# Reviewing a minibinder against a YwqK family antitoxin

The target is a YwqK family antitoxin from an Aureibaculum toxin-antitoxin system, possibly a single domain of it.

Target sequence: MRIRISIVLFLVLGSLYAQKTEKKEVLHPTYGKATEEKIYSDDGKLFNNLIYTNDSTYTQGNFEKGEWKNYYKNGKIKAKGTYVKPMKRDFFGRRFVNKTGEWLFYTEDGKLAELLNFKDNKENGEYITYHTKGTISGKGHYNNGKLNGLAKKFFENEQLHRAIEYKDGMVFNVKEFYDVNGKEIDCGSLKDGNGTLKVYDLASGSFLETITIKEGAVVKE

The site spans strands and loops bearing aromatic, aliphatic and charged side chains. The binder has 63 residues and begins without a reliably modelled position on the target.

Starting binder: MKRDSDGNLYILDGDDIYVYDPDTGDFYRDYESRYMWRRDDDGRYYLYRFDRDYDLWIRYRLD

All structures and binding outcomes here are computed predictions, with no laboratory measurements behind them. Each mutant is made from, and compared with, the baseline, meaning the best design so far.

## 1. Positions 16, 48 and 59

The binder takes tryptophan in place of Asp16, glutamate in place of Tyr48 and glutamine in place of Arg59, all strand positions without assignable contacts. The mutant is predicted to diminish binding and is dropped. Its placement is also uncertain, leaving the loss unexplained.

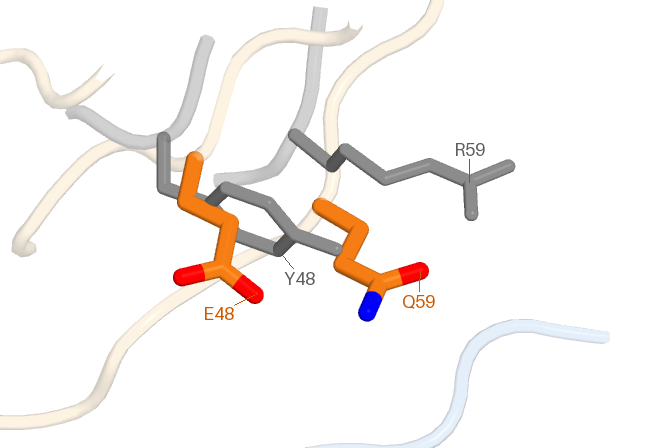
Glutamine in place of Arg59 and glutamate in place of Tyr48, with old side chains gray, new ones orange and target residues, where close enough to appear, blue. Dashes in these pictures mark polar contacts in a single prediction; some don't hold up in repeat predictions, and the text doesn't count them.

## 2. Positions 27, 28 and 31

Strand 4 of the still unplaced binder receives leucine in place of Phe27 and arginine in place of Tyr28, with glutamate in place of Tyr31 in the following loop. Predicted binding is about unchanged, so the baseline stays. Leu27 meets target Phe92 and the Glu31 backbone hydrogen-bonds to target Lys99, without evident benefit; Arg28 finds no lasting partner.

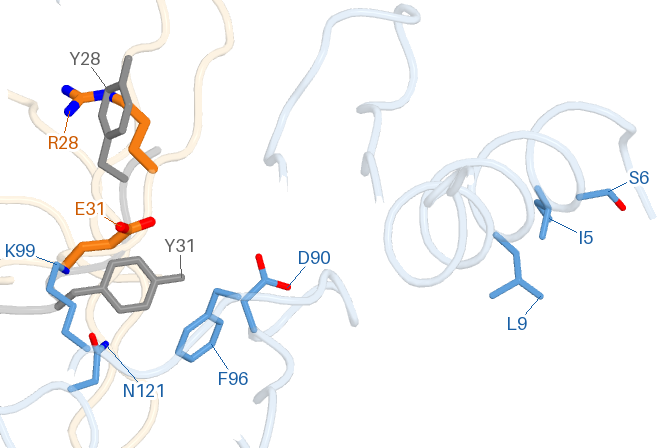
Glutamate in place of Tyr31 and arginine in place of Tyr28, with target residues including Asp90, Phe96 and Lys99.

## 3. Position 27

Methionine in place of Phe27, whose partners are still undefined, exchanges a ring for a flexible hydrophobic chain. The substitution leaves predicted binding much the same and is not kept. The binder's position remains unresolved.

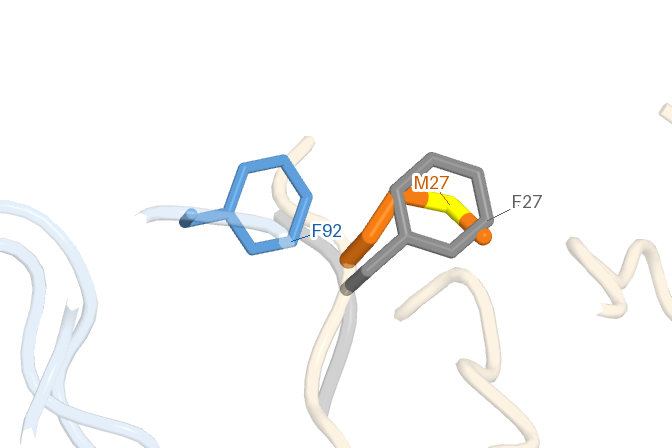
Methionine in place of Phe27, beside target Phe92.

## 4. Positions 2, 13 and 39

Three charged strand residues without established contacts change: phenylalanine in place of Lys2, tyrosine in place of Asp13 and lysine in place of Arg39. Binding is predicted to hold level, and the starting design remains the baseline. Of the three, only Tyr13 engages the target, resting against its Phe91.

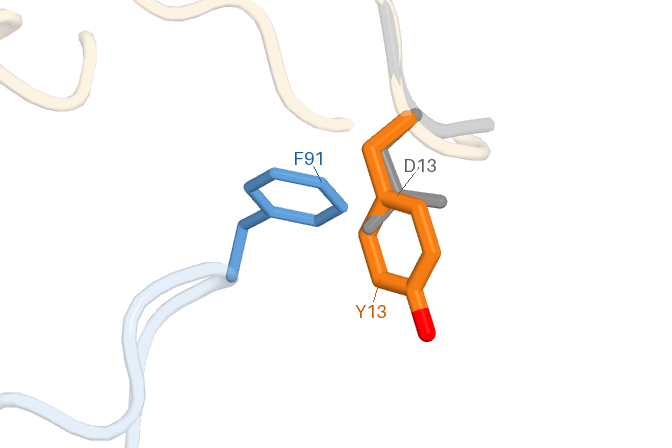
Tyrosine in place of Asp13, beside target Phe91.

## 5. Positions 24, 27 and 34

This mutant has arginine in place of Thr24 and proline in place of Arg34, both in loops, plus serine in place of Phe27. None has defined contacts beforehand. Together they are predicted to diminish binding and are discarded. No dependable complex emerges to suggest why.

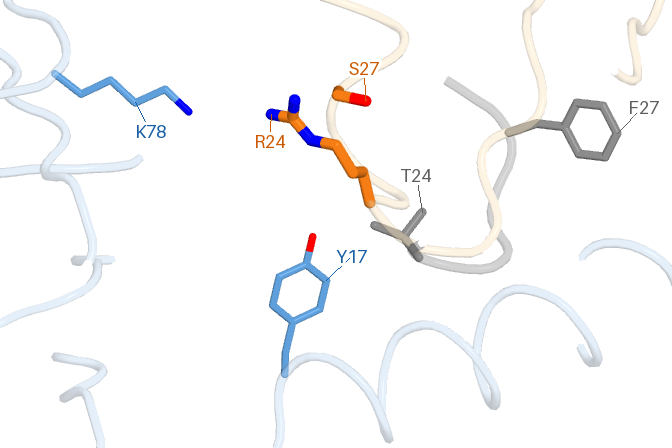
Arginine in place of Thr24 and serine in place of Phe27, with target Tyr17 and Lys78.

## 6. Positions 15, 57 and 58

A loop takes glutamate in place of Asp15, while strand 7 takes tyrosine in place of Trp57 and threonine in place of Ile58. Their earlier partners are unknown. The combination is predicted to boost binding and becomes the baseline.

Tyr57 lies against target Gly169 and Met170 and forms a backbone-to-backbone hydrogen bond with target Val218. Thr58 contacts target Val218 and Lys220, while Glu15 has no consistent partner. The smaller ring and strand-favoring threonine may let strand 7 pair with the target, though no substitution is tested alone.

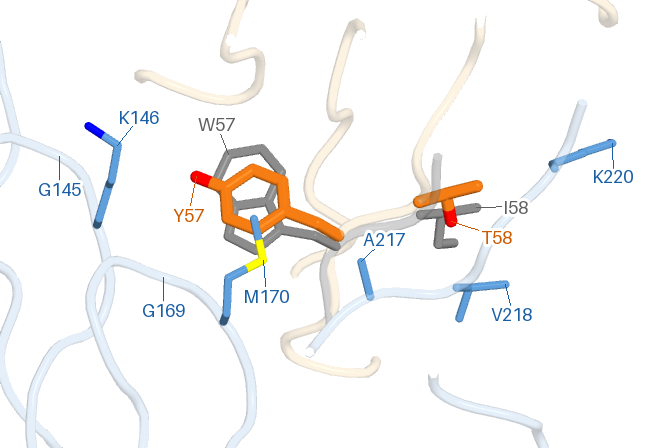
Tyrosine in place of Trp57 and threonine in place of Ile58, with target Gly169, Met170, Val218 and Lys220.

## 7. Position 32

Proline goes in place of Glu32, a loop residue that grazes target Glu123. Predicted binding hardly moves, and the baseline stands. Pro32 settles against target Phe118 and Glu123, but stiffening the loop and removing its acid here apparently achieves little alone.

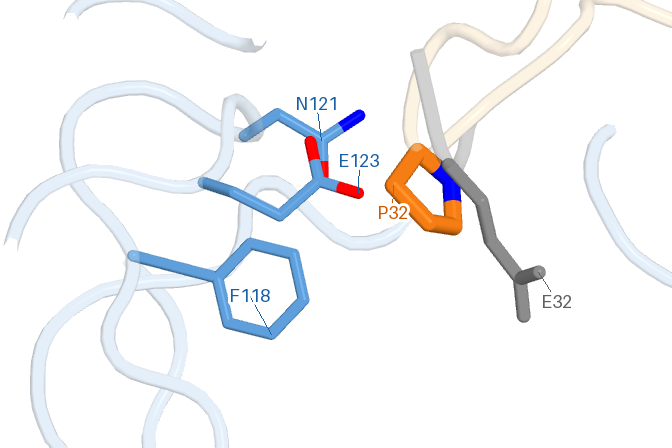
Proline in place of Glu32, with target Phe118, Asn121 and Glu123.

## 8. Positions 26, 36, 57 and 58

The substitutions are glutamate in place of Asp26, proline in place of Met36, phenylalanine in place of Tyr57 and serine in place of Thr58. Asp26 brushes target Arg94, Met36 contacts target Lys146, and the other two hold strand 7 near target Met170 and Val218.

The mutant is predicted to diminish binding sharply and is rejected. It no longer docks reliably. Proline, lacking a backbone NH, may disrupt strand 5, although losing the tyrosine hydroxyl or threonine methyl could also matter.

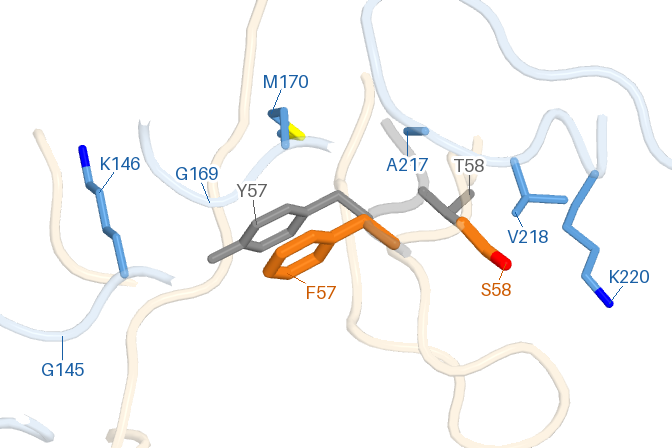
Phenylalanine in place of Tyr57 and serine in place of Thr58, with target Gly169, Met170, Val218 and Lys220.

## 9. Positions 31, 32 and 39

Proline in place of Glu32 returns, alongside arginine in place of Tyr31 and glutamine in place of Arg39. Beforehand, Tyr31 rests on target Phe96, Glu32 skims target Glu123, and Arg39 has no regular contact. This set is predicted to boost binding, and all three are carried forward.

Arg31 forms a salt bridge with target Glu114 and lies along target Leu116 and Glu123. Pro32 meets target Lys122, while the binder's unchanged Ser33 gains hydrogen bonds to target Glu123 and contact with target Tyr142. Since proline alone is neutral and Gln39 stays unengaged, a positive charge at this acidic patch is the likeliest cause, perhaps aided by the proline.

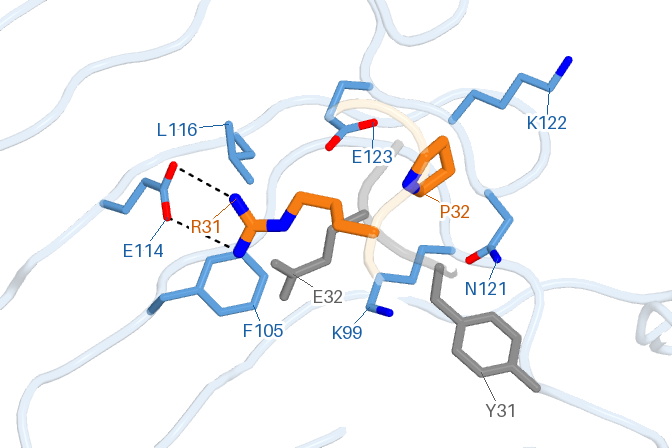
Arginine in place of Tyr31 and proline in place of Glu32, with target Glu114, Leu116, Lys122 and Glu123.

## 10. Positions 27, 48, 52 and 55

The binder receives glutamine in place of Phe27, alanine in place of Tyr48, glutamine in place of Arg52 and glutamate in place of Asp55. Phe27 contacts target Phe92, and Tyr48 covers target Met170 and Ala217. Arg52 and Asp55 form salt bridges with target Glu114 and Lys153, respectively.

These changes are predicted to diminish binding greatly, so none is retained. The binder loses its defined position, plausibly because aromatic packing and charge pairing are disturbed together.

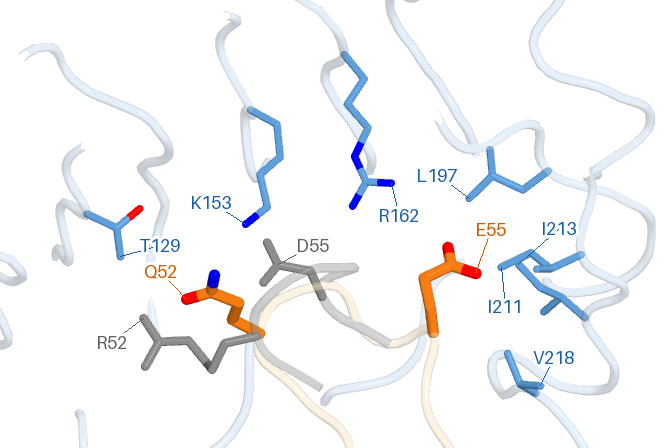
Glutamate in place of Asp55 and glutamine in place of Arg52, overlaid on the baseline complex with target Thr129, Lys153 and Arg162.

## 11. Positions 38, 55 and 58

Next come glutamine in place of Arg38, tyrosine in place of Asp55 and serine in place of Thr58. Arg38 only brushes target Met170, Asp55 nestles among target Leu147, Lys153 and Tyr166, and Thr58 meets target Val218 and Lys220.

The baseline stays, as the mutant is predicted to diminish binding steeply. No reliable docking remains. Tyrosine cannot keep the aspartate's salt bridge and may crowd its neighbors, but Ser58, shared with mutant 8, is also suspect.

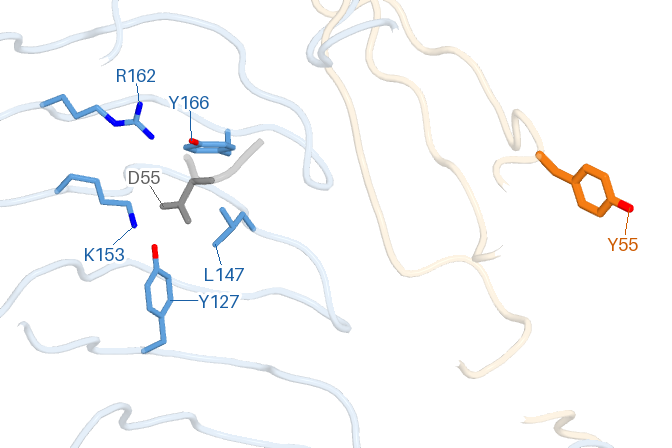
Tyrosine in place of Asp55, overlaid on the baseline complex with target Leu147, Lys153 and Tyr166.

## 12. Positions 27, 52 and 53

Methionine in place of Phe27 now accompanies glutamate in place of Arg52 and valine in place of Asp53. On the target, the old residues respectively contact Phe92, pair with Glu114 and graze Lys153. The mutant is predicted to diminish binding markedly and is set aside.

The binder shifts, with Glu52 near the like charges of target Glu114 and Glu123. Arg31 loses its salt bridge to target Glu114, as does Glu15 to target Lys122. Met27 still reaches target Phe92, so repulsion at position 52 seems the leading explanation.

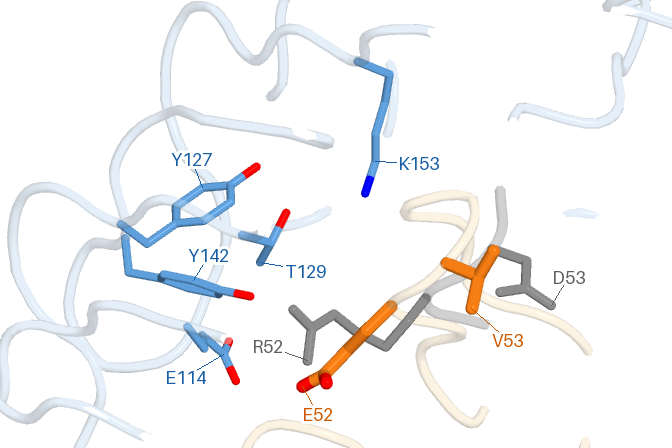
Glutamate in place of Arg52 and valine in place of Asp53, with target Glu114, Tyr127 and Lys153.

## 13. Position 50

Strand 6 takes leucine in place of Phe50, which leans on target Leu147. This single substitution is predicted to boost binding and joins the baseline.

Leu50 makes only glancing contact with target Tyr142 and Leu147. Elsewhere, Asp55 and the Asp53 backbone gain hydrogen bonds to target Tyr127 and Lys153, respectively, while Tyr54 loses its bond to target Glu209. The smaller side chain may help indirectly, by letting its neighbors settle.

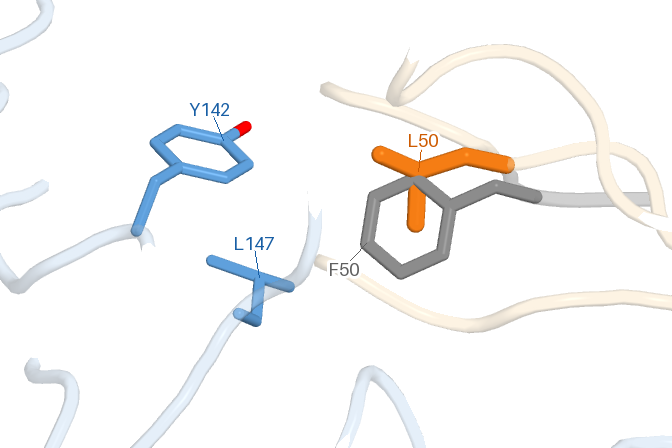
Leucine in place of Phe50, with target Tyr142 and Leu147.

## 14. Positions 24, 30, 51 and 56

This mutant carries serine in place of Thr24, glutamine in place of Asp30, asparagine in place of Asp51 and valine in place of Leu56. Only Leu56 consistently touches the target, at its Val171, Leu197 and Val218. The group is predicted to boost binding and forms the new baseline.

Val56 sits against target Ile213 and Ala217, while the other three remain unengaged. Arg31 adds a salt bridge to target Glu123 and Tyr54 regains its bond to target Glu209, although backbone bonds to target Lys153 are lost. Valine's strand preference or the removal of negative charge could contribute.

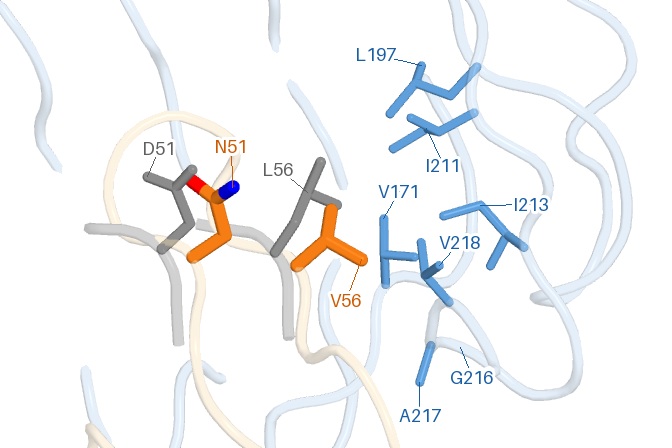
Valine in place of Leu56 and asparagine in place of Asp51, with target Val171, Leu197, Ile213 and Ala217.

## 15. Position 33

Valine goes in place of Ser33, a loop residue that hydrogen-bonds to target Glu123 and touches target Tyr142. The substitution is predicted to diminish binding severely and is not adopted. Val33 still touches both partners, but the hydrogen bonds disappear and Pro32 leaves target Lys122. The small hydroxyl-bearing side chain probably anchors this loop.

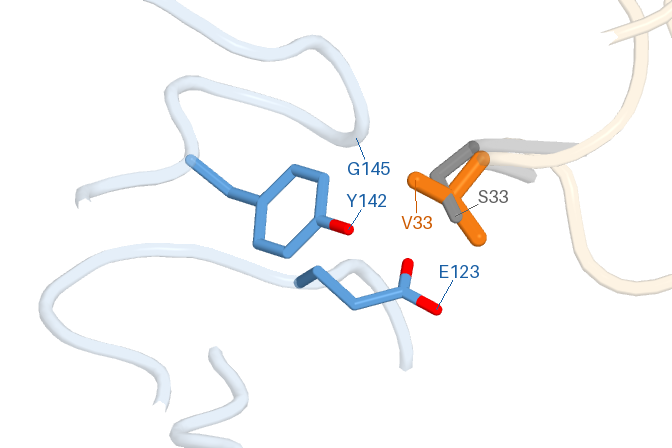
Valine in place of Ser33, with target Glu123, Tyr142 and Gly145.

## The resulting design and what the target favors

Mutant 14 is the best overall, combining the substitutions of mutants 6, 9, 13 and 14. Its interface is confidently modelled, and its predicted binding far exceeds that of the start.

Final binder: MKRDSDGNLYILDGEDIYVYDPDSGDFYRQRPSRYMWRQDDDGRYYLYRLNRDYDVYTRYRLD

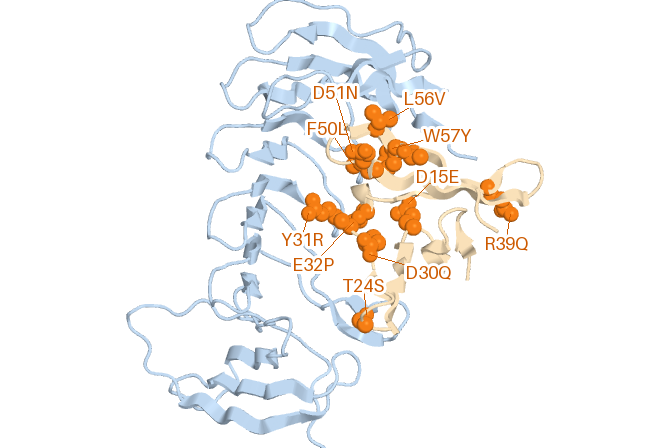
The final complex, with the target pale blue, the binder pale orange and side chains that differ from the start as orange spheres.

The predictions favor a binder strand that pairs, through positions 57 and 59, with the backbone of target Val218 and Lys220. Along it they favor aspartate at 55 facing target Lys153, compact hydrophobic valine at 56, tyrosine at 57 against target Met170, and threonine at 58. At the acidic patch of target Glu114 and Glu123, they favor arginines at binder positions 31 and 52 and a hydrogen-bonding serine at 33.

Binder aromatics complete the modelled interface, with Tyr18 and Phe27 at target Phe92 and Tyr48 at target Met170, while position 50 prefers leucine to phenylalanine. The predictions argue against valine at 33 and, less certainly because these changes come in groups, against an acid at 52, larger residues at 55, serine at 58, proline in strand 5 and stripping the rings from 27 and 48.